A phenylalanine on a beta strand, flanked by other greasy side chains, was the landmark of this site on a DUF484 family protein from Psychromonas. The binder was a nanobody, mutated round by round, with each variant compared against the running best. Nothing was tested at the bench: every structure and every effect on binding came from computation.

Target sequence: MKQNIETLLTLVAEANDGFTQTHLNLSTVVGLLEKNLQGSNAVTVDNLQKEKRLMFIILNAHPDMVGIGVGKTGTDDFDFIAQYPLLALSAKLILTLMTEHLLN

Starting nanobody: QVQLVESGGGLVQAGGSLRLSCAASGFLSSNTFTHWYRQAPGKEREWVAAISSRGGNTHYADSVKGRFTISRDNAKNTVYLQMNSLKPEDTAVYYCNVFDWRSPTSVTDYWGQGTQVTVSA

Folding the sequences together gives this model.
């Protein structure tokens, strides 16, 4: 559970390193949101220039699954686009999602 | 109220094929994700495959990759698991599981009752 969110954070940070190397004019921020009232934790990556957020959510009730949403920075308004077992995620897959959803 | 009904299980010889179905009834949002799990006697439940409701995004456990294919028919609210090149170690009760994401912090999941797959040597 805590290890799962730490693993996810590491993968997102690795993907963000790759993203920033290919998009030098963009500023992205990786963050961790712990929302104990709803029993969930989320890792976020925001493109500050486009005001876009990719959100990776682990619910405590389903700690081996990661829900993935895209939305606007600073809002609760976002769309779920995918769900994967944590074991199926990689920095490469996350970089692909960032490229598909954070540039537009 | 959502109900999931698995079907298509049975007895098959090694090397054979089966197609499992998971039919959903009731209201599901446009933000759903369907998984197949399996559980052999005396073993922990094992994740097998996943597909999104919007399609195109599929994933498989290493033990079934290349042999199993997950797909969906949205007109029938049905998800399929095509199982080819079956092995005795694929013997298990197969369960359909649907996650319905209504918000970033609110998910409801549903489970079917399972369908038995038996692969004889």
């Amino acid at each position: 559970m805590k290890q799962n969110i730490e693993t996810l954070l590491t993968l997102v940070a690795e993907a963000n390193d790759g993203f920033t190397q290919t998009h030098l004019n963009l500023s992205t921020v990786v963050g961790l949101l712990e929302k104990n009232l709803q029993g969930s934790n989320a890792v976020t990556v925001d493109n500050l220039q486009k005001e876009k957020r990719l959100m990776f959510i682990i619910l405590n009730a389903h700690p081996d699954m990661v829900g993935i949403g895209v939305g606007k920075t600073g809002t609760d308004d976002f769309d779920f686009i995918a769900q994967y077992p944590l074991l199926a995620l990689s920095a490469k897959l996350i970089l692909t999602l960032m490229t598909e959803h954070l540039l537009n | 109220q959502v109900q999931l009904v698995e079907s298509g299980g049975g007895l098959v010889q090694a090397g054979g094929s089966l197609r499992l179905s998971c039919a959903a009834s009731g209201f599901l949002s446009s933000n759903t994700f369907t998984h197949w799990y399996r559980q052999a006697p005396g073993k922990e439940r094992e994740w097998v495959a996943a597909i999104s409701s919007r399609g195109g995004n599929t994933h498989y456990a290493d033990s079934v990759k290349g042999r199993f294919t997950i797909s969906r028919d949205n007109a029938k609210n049905t998800v399929y698991l095509q199982m080819n090149s079956l092995k005795p170690e694929d013997t298990a009760v197969y369960y359909c599981n649907v996650f319905d994401w209504r918000s970033p912090t609110s998910v409801t999941d549903y489970w079917g009752q399972g369908t038995q797959v038996t692969v004889s040597a």

Residues are numbered sequentially along each chain, not by an antibody scheme, and headings give binder positions. At the start, the landmark, target Phe80, lay against the binder's Asn31 and Phe33 in CDR1 and Trp101 in CDR3. CDR2 met the same target strand farther along, while CDR3 also reached neighbouring strands and loops.

## Round 1: positions 31 and 99

Asn31 to Ser in CDR1, together with Phe99 to Gln in CDR3, was predicted to be very harmful. Asn31 had rested on target Phe80, and Phe99 on target His62, Met65 and Gln83. The variant could not be placed reliably. Trading an aromatic ring for a polar amide may have cost hydrophobic burial, but either mutation could have been responsible.

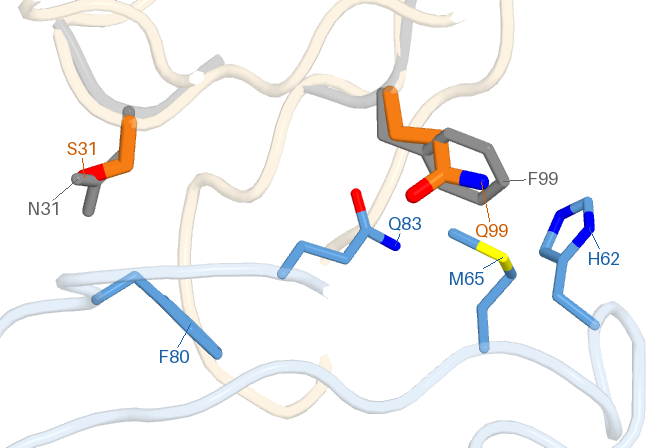
Phe99 to Gln and Asn31 to Ser, laid onto the earlier pose near target His62, Met65, Phe80 and Gln83, with old side chains gray, new ones orange and target residues blue. Dashes in these pictures mark polar contacts in a single prediction; the text counts only contacts that most of the models share.

## Round 2: position 101

Trp101 to Val, in CDR3, gave a far poorer predicted binder. The indole had covered target Leu59, Gly67 and Phe80, and without it no convincing complex emerged. Glycine leaves room on a strand's surface for a broad ring to lie close. Valine, although hydrophobic, was probably too short to fill that space.

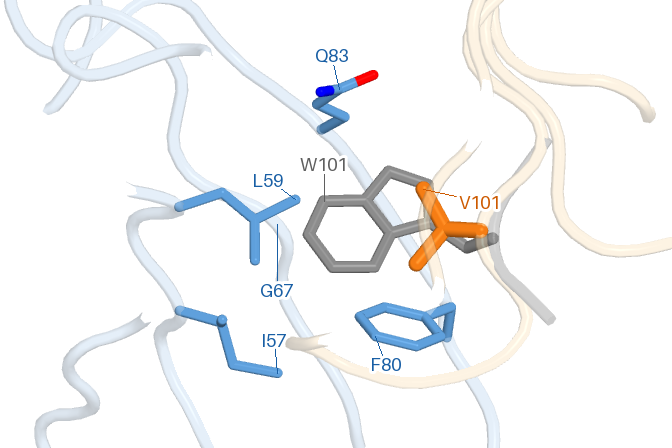
Trp101 to Val, laid onto the earlier pose beside target Leu59, Gly67 and Phe80.

## Round 3: position 33

Phe33 to Tyr, in CDR1, was predicted to be strongly deleterious. The phenyl ring had lain along the target strand from Phe80 to Gln83, and adding just a hydroxyl left the pose uncertain. This suggested a snug fit, with no room or hydrogen-bonding partner for a polar tip.

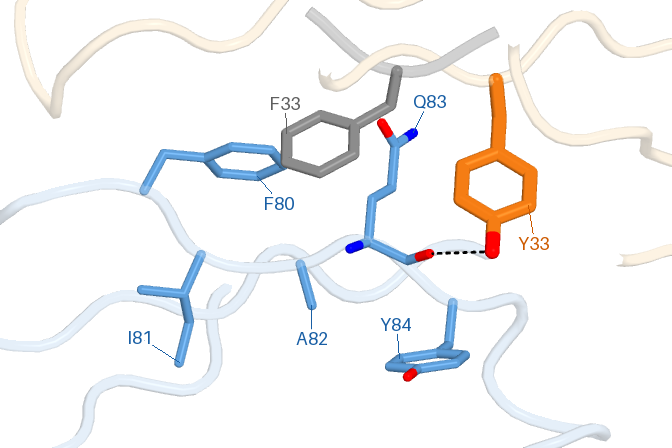
Phe33 to Tyr beside target Phe80, Ile81, Ala82 and Gln83.

## Round 4: positions 35 and 57

His35 to Ile in CDR1 and Asn57 to Leu in CDR2 together made a much poorer predicted binder. His35 had touched target Met65 and hydrogen-bonded to target Gln83, while Asn57 had hydrogen-bonded to target Tyr84. No dependable pose remained. Neither new side chain can form a hydrogen bond, a plausible cause, though the two losses could not be separated.

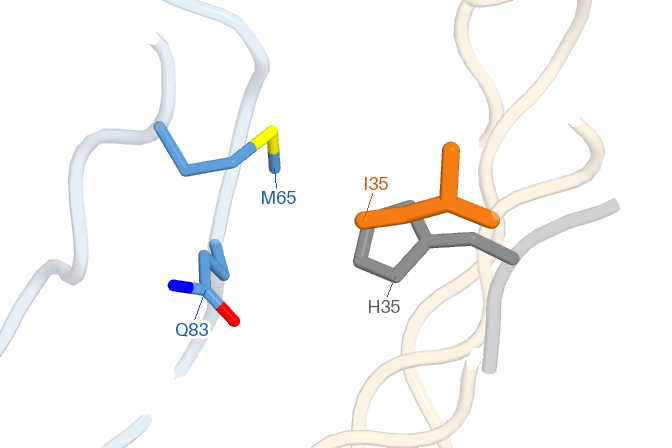
His35 to Ile beside target Met65 and Gln83.

## Round 5: position 109

Asp109 to Asn, in CDR3, was predicted to be severely harmful. The aspartate had sat against target His62, and the amide version had no trustworthy placement. Because the two side chains are nearly the same shape, the negative charge seemed to matter, perhaps through attraction to the histidine, which can carry a proton.

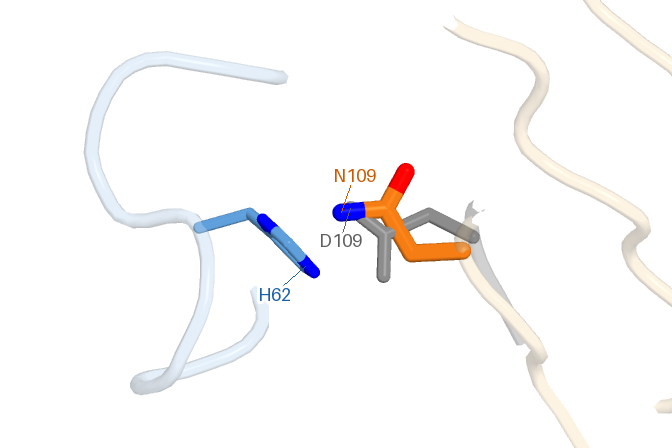
Asp109 to Asn, laid onto the earlier pose beside target His62.

## Round 6: positions 33, 99 and 101

Phe33 to Tyr, Phe99 to His and Trp101 to Arg were jointly predicted to be highly deleterious. These aromatics had covered the middle of the site, including target Leu59, Met65 and Phe80. With more polar replacements, the nanobody found no settled position. Tyr33 had been enough to do that in round 3, so little could be learned about the other two.

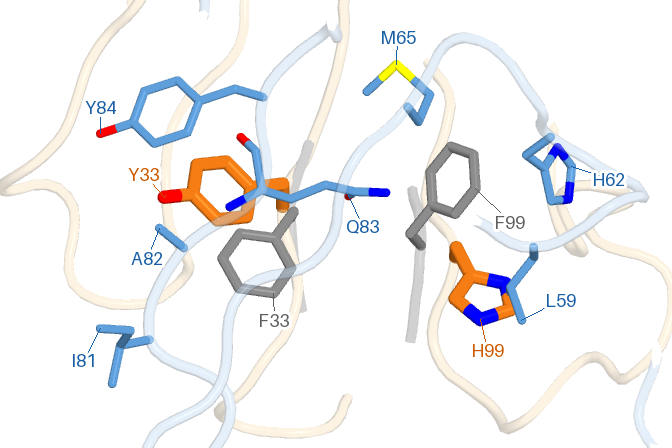
Phe33 to Tyr and Phe99 to His, laid onto the earlier pose near target His62, Met65, Ala82 and Gln83.

## Round 7: positions 33 and 105

Phe33 to Leu, with Thr105 to Ala in CDR3, produced a far poorer predicted binder. Phe33 had lined the target's Phe80 strand and Thr105 had met target loop residue Gln38; the variant's placement was unreliable. Leucine keeps the greasiness but lacks a flat ring, which may have mattered, although the shortened side chain at 105 could also have contributed.

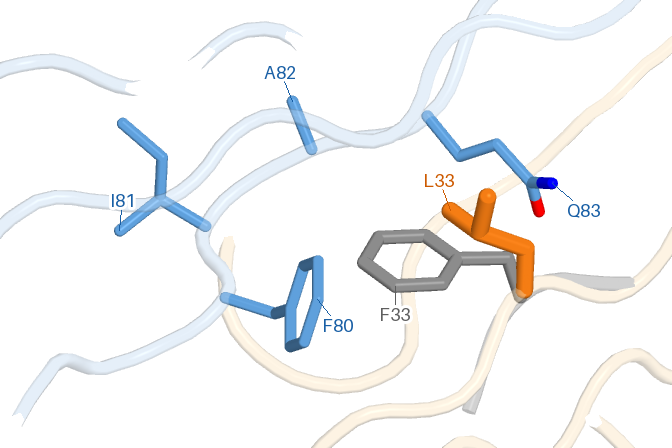
Phe33 to Leu, laid onto the earlier pose along target Phe80 to Gln83.

## Round 8: position 107

Val107 to Ala, in CDR3, was predicted to be helpful, and the variant became the running best. Valine had pressed against target Leu59 and His62, whereas alanine only grazed them. Less contact does not itself explain a gain. Possibly the branched valine had crowded this spot, and a methyl group let the loop settle.

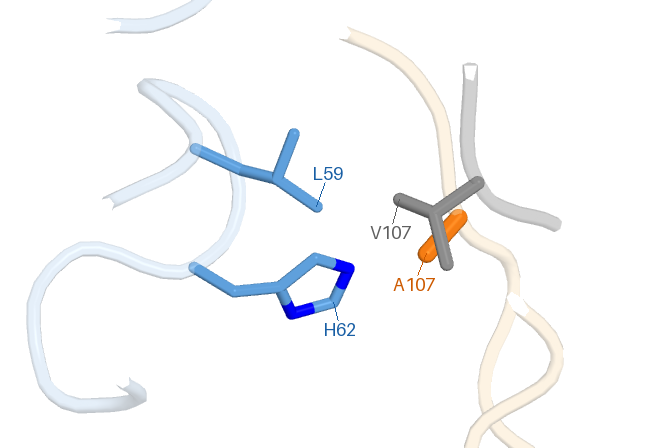
Val107 to Ala beside target Leu59 and His62.

## Round 9: position 31

Asn31 to Asp gave a much poorer predicted binder. The neutral amide had leaned on target Phe80, and with a carboxylate there the complex was no longer well defined. A charge is costly to strip of water, and the face of a phenyl ring offers an anion little in return, which may account for the result.

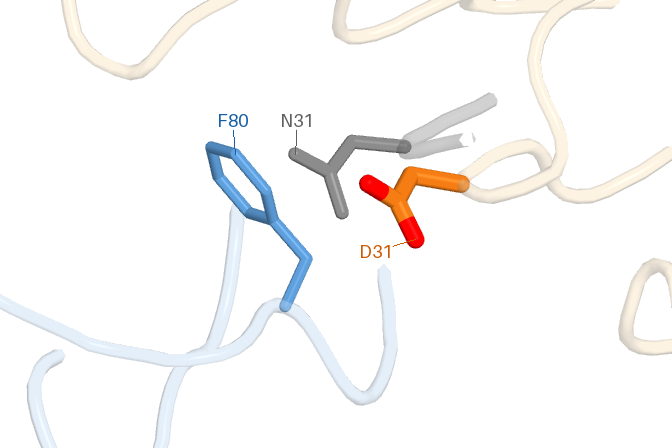
Asn31 to Asp beside target Phe80.

## Round 10: positions 32, 59 and 104

Thr32 to Ser in CDR1, His59 to Met in CDR2 and Pro104 to Leu in CDR3 were together predicted to be strongly beneficial, and all were carried forward. Position 32 had no lasting contact before or after. Binder His59 had met target Tyr84 and Leu93; methionine lay along target Ala82, Gln83 and Tyr84 instead. Leu104 kept the proline's contact with target Phe78 and the backbone hydrogen bond to target Ser40, and also reached target Met55.

Elsewhere, binder Phe99 gained target Leu59 and binder Thr105 gained target Gly39, while binder His35 left target Met65. Wider hydrophobic coverage was a likely benefit, but no single mutation could be credited.

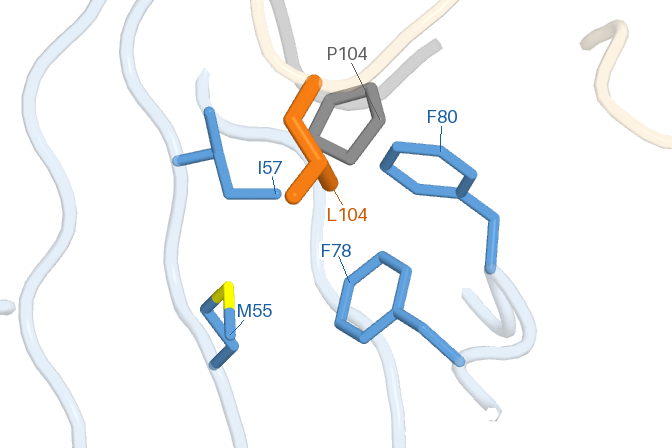
Pro104 to Leu among target Met55, Ile57, Phe78 and Phe80.

## Round 11: positions 59, 104 and 107

Met59 to His, Leu104 to Pro and Ala107 to Gly made a far poorer predicted binder. The histidine touched only target Tyr84, the proline lost target Met55, and the glycine merely brushed target Leu59. Binder Thr105 also lost target Gly39, although binder Asp109 closed on target His62. This fitted the idea that Met59 and Leu104 supplied useful coverage, but glycine may also have loosened the loop.

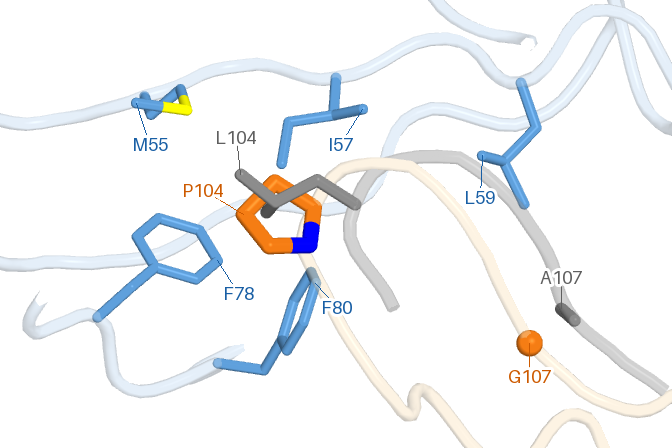
Leu104 to Pro and Ala107 to Gly near target Met55, Leu59 and Phe78.

## Round 12: positions 35 and 106

His35 to Trp, with Ser106 to Thr in CDR3, was predicted to be very harmful. Tryptophan kept the histidine's contact with target Gln83 and added target Met65 and Pro85, while position 106 still only skimmed target Leu59. Binder Met59 shifted from target Ala82 toward Pro85. The bulky ring may have disturbed the surrounding fit despite touching more, though the threonine could not be cleared.

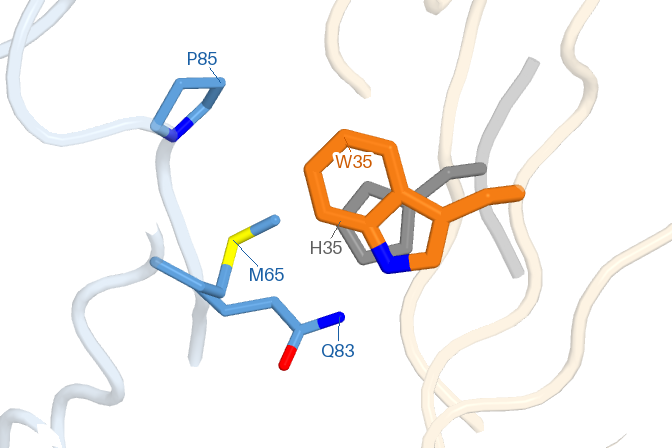
His35 to Trp beside target Met65, Gln83 and Pro85.

## Round 13: positions 105 and 109

Thr105 to Glu and Asp109 to Glu gave a better predicted binder, which became the running best. Threonine had by now been touching target Leu37, Gln38 and Gly39; glutamate gave up Gly39 but formed a hydrogen bond to the Gln38 backbone. Asp109 had been only just within reach of target His62, whereas Glu109 rested against it and kept the negative charge. Longer side chains plausibly suited both target loops, though their shares of the gain were unknown.

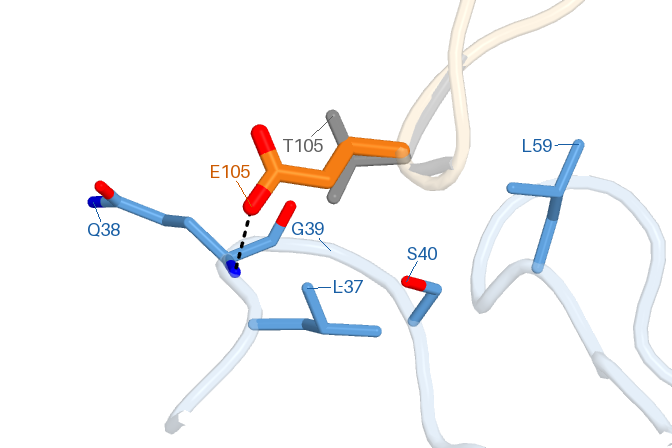
Thr105 to Glu beside target Leu37, Gln38, Gly39 and Ser40.

## Round 14: positions 99, 104 and 106

Phe99 to Val, Leu104 to Tyr and Ser106 to Thr were predicted to be markedly deleterious. Valine kept target Gln83 but lost target Leu59, His62 and Met65. Tyrosine exchanged target Met55 for Leu37, and position 106 remained marginal. Binder His35 regained target Met65 and its hydrogen bond to Gln83. However, a salt bridge from binder Arg54 to target Asp79 disappeared, as did a hydrogen bond from binder Trp101 to target Gln83. The space vacated by Phe99 was a likely, unproven cause.

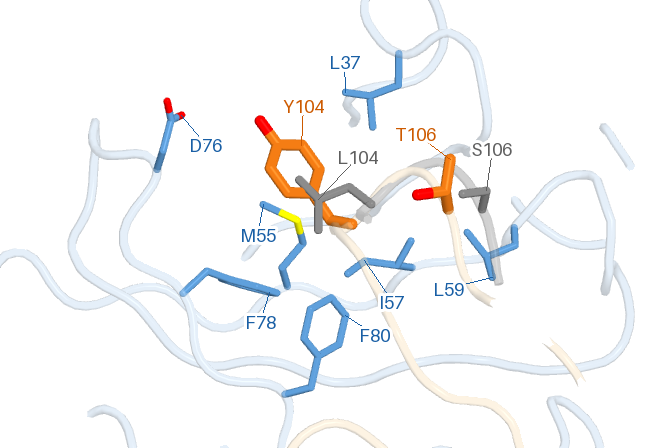
Leu104 to Tyr and Ser106 to Thr near target Leu37, Met55, Leu59 and Phe78.

## Round 15: positions 101 and 106

Trp101 to Leu with Ser106 to Gly yielded a much poorer predicted binder. Tryptophan had spanned target Ile57, Leu59, Gly67 and Phe80 while hydrogen-bonding to target Gln83; the serine had hardly engaged the target. No credible pose was found. As in round 2, an aliphatic side chain seemed unable to replace the indole, although added flexibility from glycine may have contributed.

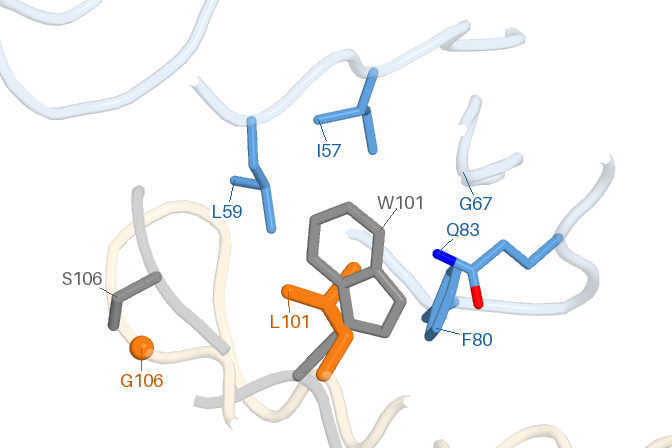
Trp101 to Leu and Ser106 to Gly near target Ile57, Leu59, Gly67, Phe80 and Gln83.

## Round 16: positions 57 and 107

Asn57 to Ile and Ala107 to Leu were predicted to be severely harmful. In the running best, binder Asn57 hydrogen-bonded to the backbone of target Ile81, and Ala107 sat lightly by target Leu59 and His62. The variant could not be positioned with confidence. It removed a hydrogen-bonding side chain and added bulk where trimming had helped, and either might have sufficed.

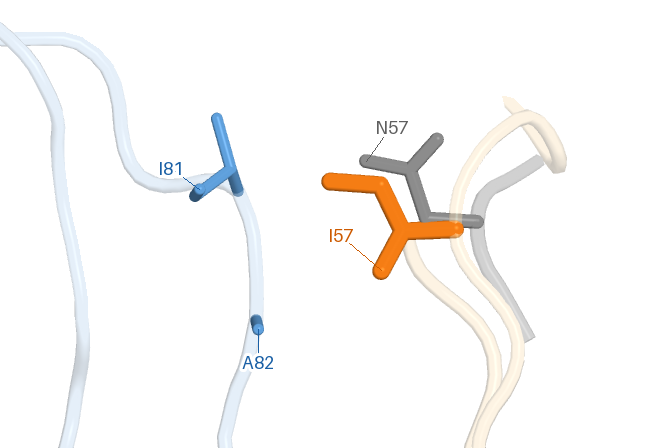
Binder Asn57 to Ile, laid onto the earlier pose beside target Ile81 and Ala82.

## Round 17: positions 105, 106 and 107

Glu105 to Tyr, Ser106 to Arg and Ala107 to Lys together gave a far poorer predicted binder. Glu105 had gripped the target loop at Leu37 and Gln38, while its small neighbours had just skirted target Leu59. The resulting pose was too uncertain to read. Added bulk, a swing toward positive charge and the loss of the glutamate's hydrogen bond were all possible causes.

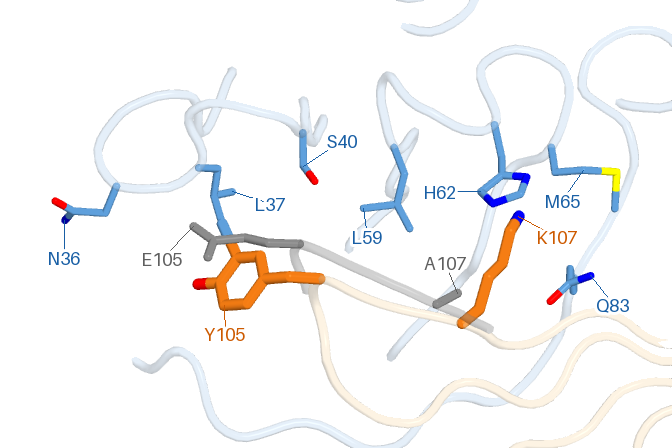
Glu105 to Tyr and Ala107 to Lys near target Leu37, Ser40, Leu59 and His62.

## Round 18: positions 54, 106 and 109

Arg54 to Asn in CDR2, Ser106 to Gly and Glu109 to Asp were predicted to be highly deleterious. Arginine's salt bridge to target Asp79 vanished, and asparagine found no lasting partner. Aspartate fell back to the fringe of target His62, while position 106 stayed in faint contact with target Leu59. Losing the ion pair and shortening the acid could both have weakened the rim of the interface.

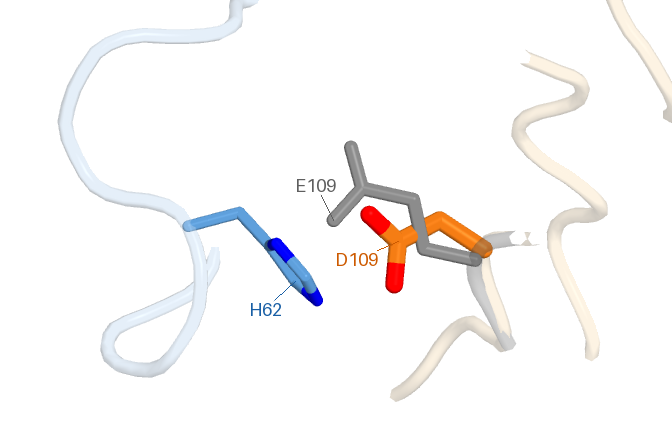
Glu109 to Asp beside target His62.

## Round 19: position 101

Trp101 to Tyr was predicted to be harmful, though less so than the other substitutions there. Tyrosine kept target Leu59, Gly67, Phe80 and the hydrogen bond to Gln83, and added one to the Gly67 backbone, but no longer reached target Ile57. Binder His35 and Glu105 gained hydrogen bonds too, while Arg54 lost its salt bridge and Leu104 lost target Met55. An aromatic ring apparently preserved the pose, but the new hydrogen bonds did not make up for what was lost.

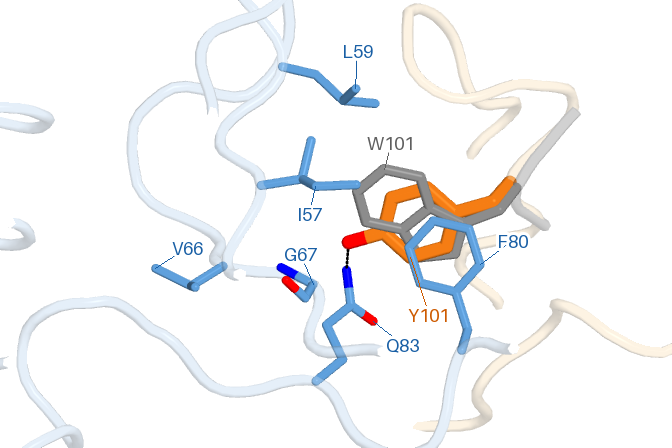
Trp101 to Tyr among target Ile57, Leu59, Gly67, Phe80 and Gln83.

## What the predictions favored

The overall best was the design from round 13, a far better predicted binder than the start, with a confidently modelled interface. It carried Thr32 to Ser, His59 to Met, Pro104 to Leu, Thr105 to Glu, Val107 to Ala and Asp109 to Glu.

Final nanobody: QVQLVESGGGLVQAGGSLRLSCAASGFLSSNSFTHWYRQAPGKEREWVAAISSRGGNTMYADSVKGRFTISRDNAKNTVYLQMNSLKPEDTAVYYCNVFDWRSLESATEYWGQGTQVTVSA

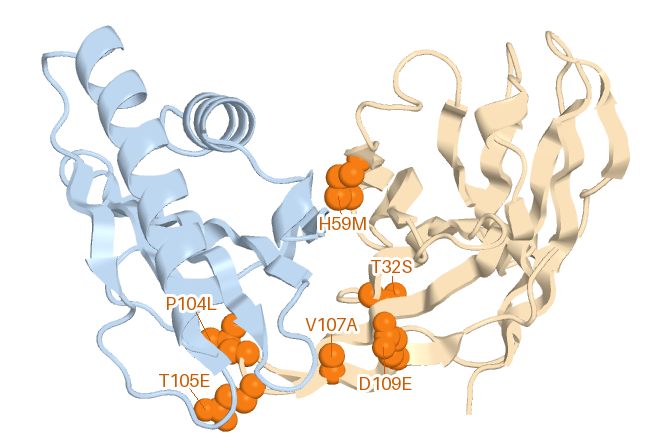
The whole final complex, with the target pale blue, the binder pale orange and side chains that differ from the start as orange spheres.

At the centre, the predictions favored aromatic binder side chains on the target's strands: Phe33 along Phe80 to Gln83, Trp101 over Gly67 and its hydrophobic neighbours, and Phe99 against Leu59 and Met65. Single mutations supported the first two, while Phe99 was changed only in combination. Around this core, the best design used flexible hydrophobic residues, with binder Met59 by target Tyr84 and Leu104 by target Met55 and Phe78. Framework Trp47, never mutated, covered target Tyr84, Pro85 and Ala88.

At the rim, the favored pattern paired binder Arg54 with target Asp79, Asn57 with the target Ile81 backbone, Glu105 with the target Gln38 backbone, and an acid at 109 with target His62. Most of these pairings rested on combined mutations, as did the preference for His35 beside target Gln83. Binder position 31 did best as a neutral asparagine, and 107 as a small alanine.

The predictions argued against shrinking the central rings, adding a hydroxyl at 33, placing a negative charge at 31 or removing the one at 109. More tentatively, they disfavored bulk at 35 and 107 and nonpolar side chains at binder position 57.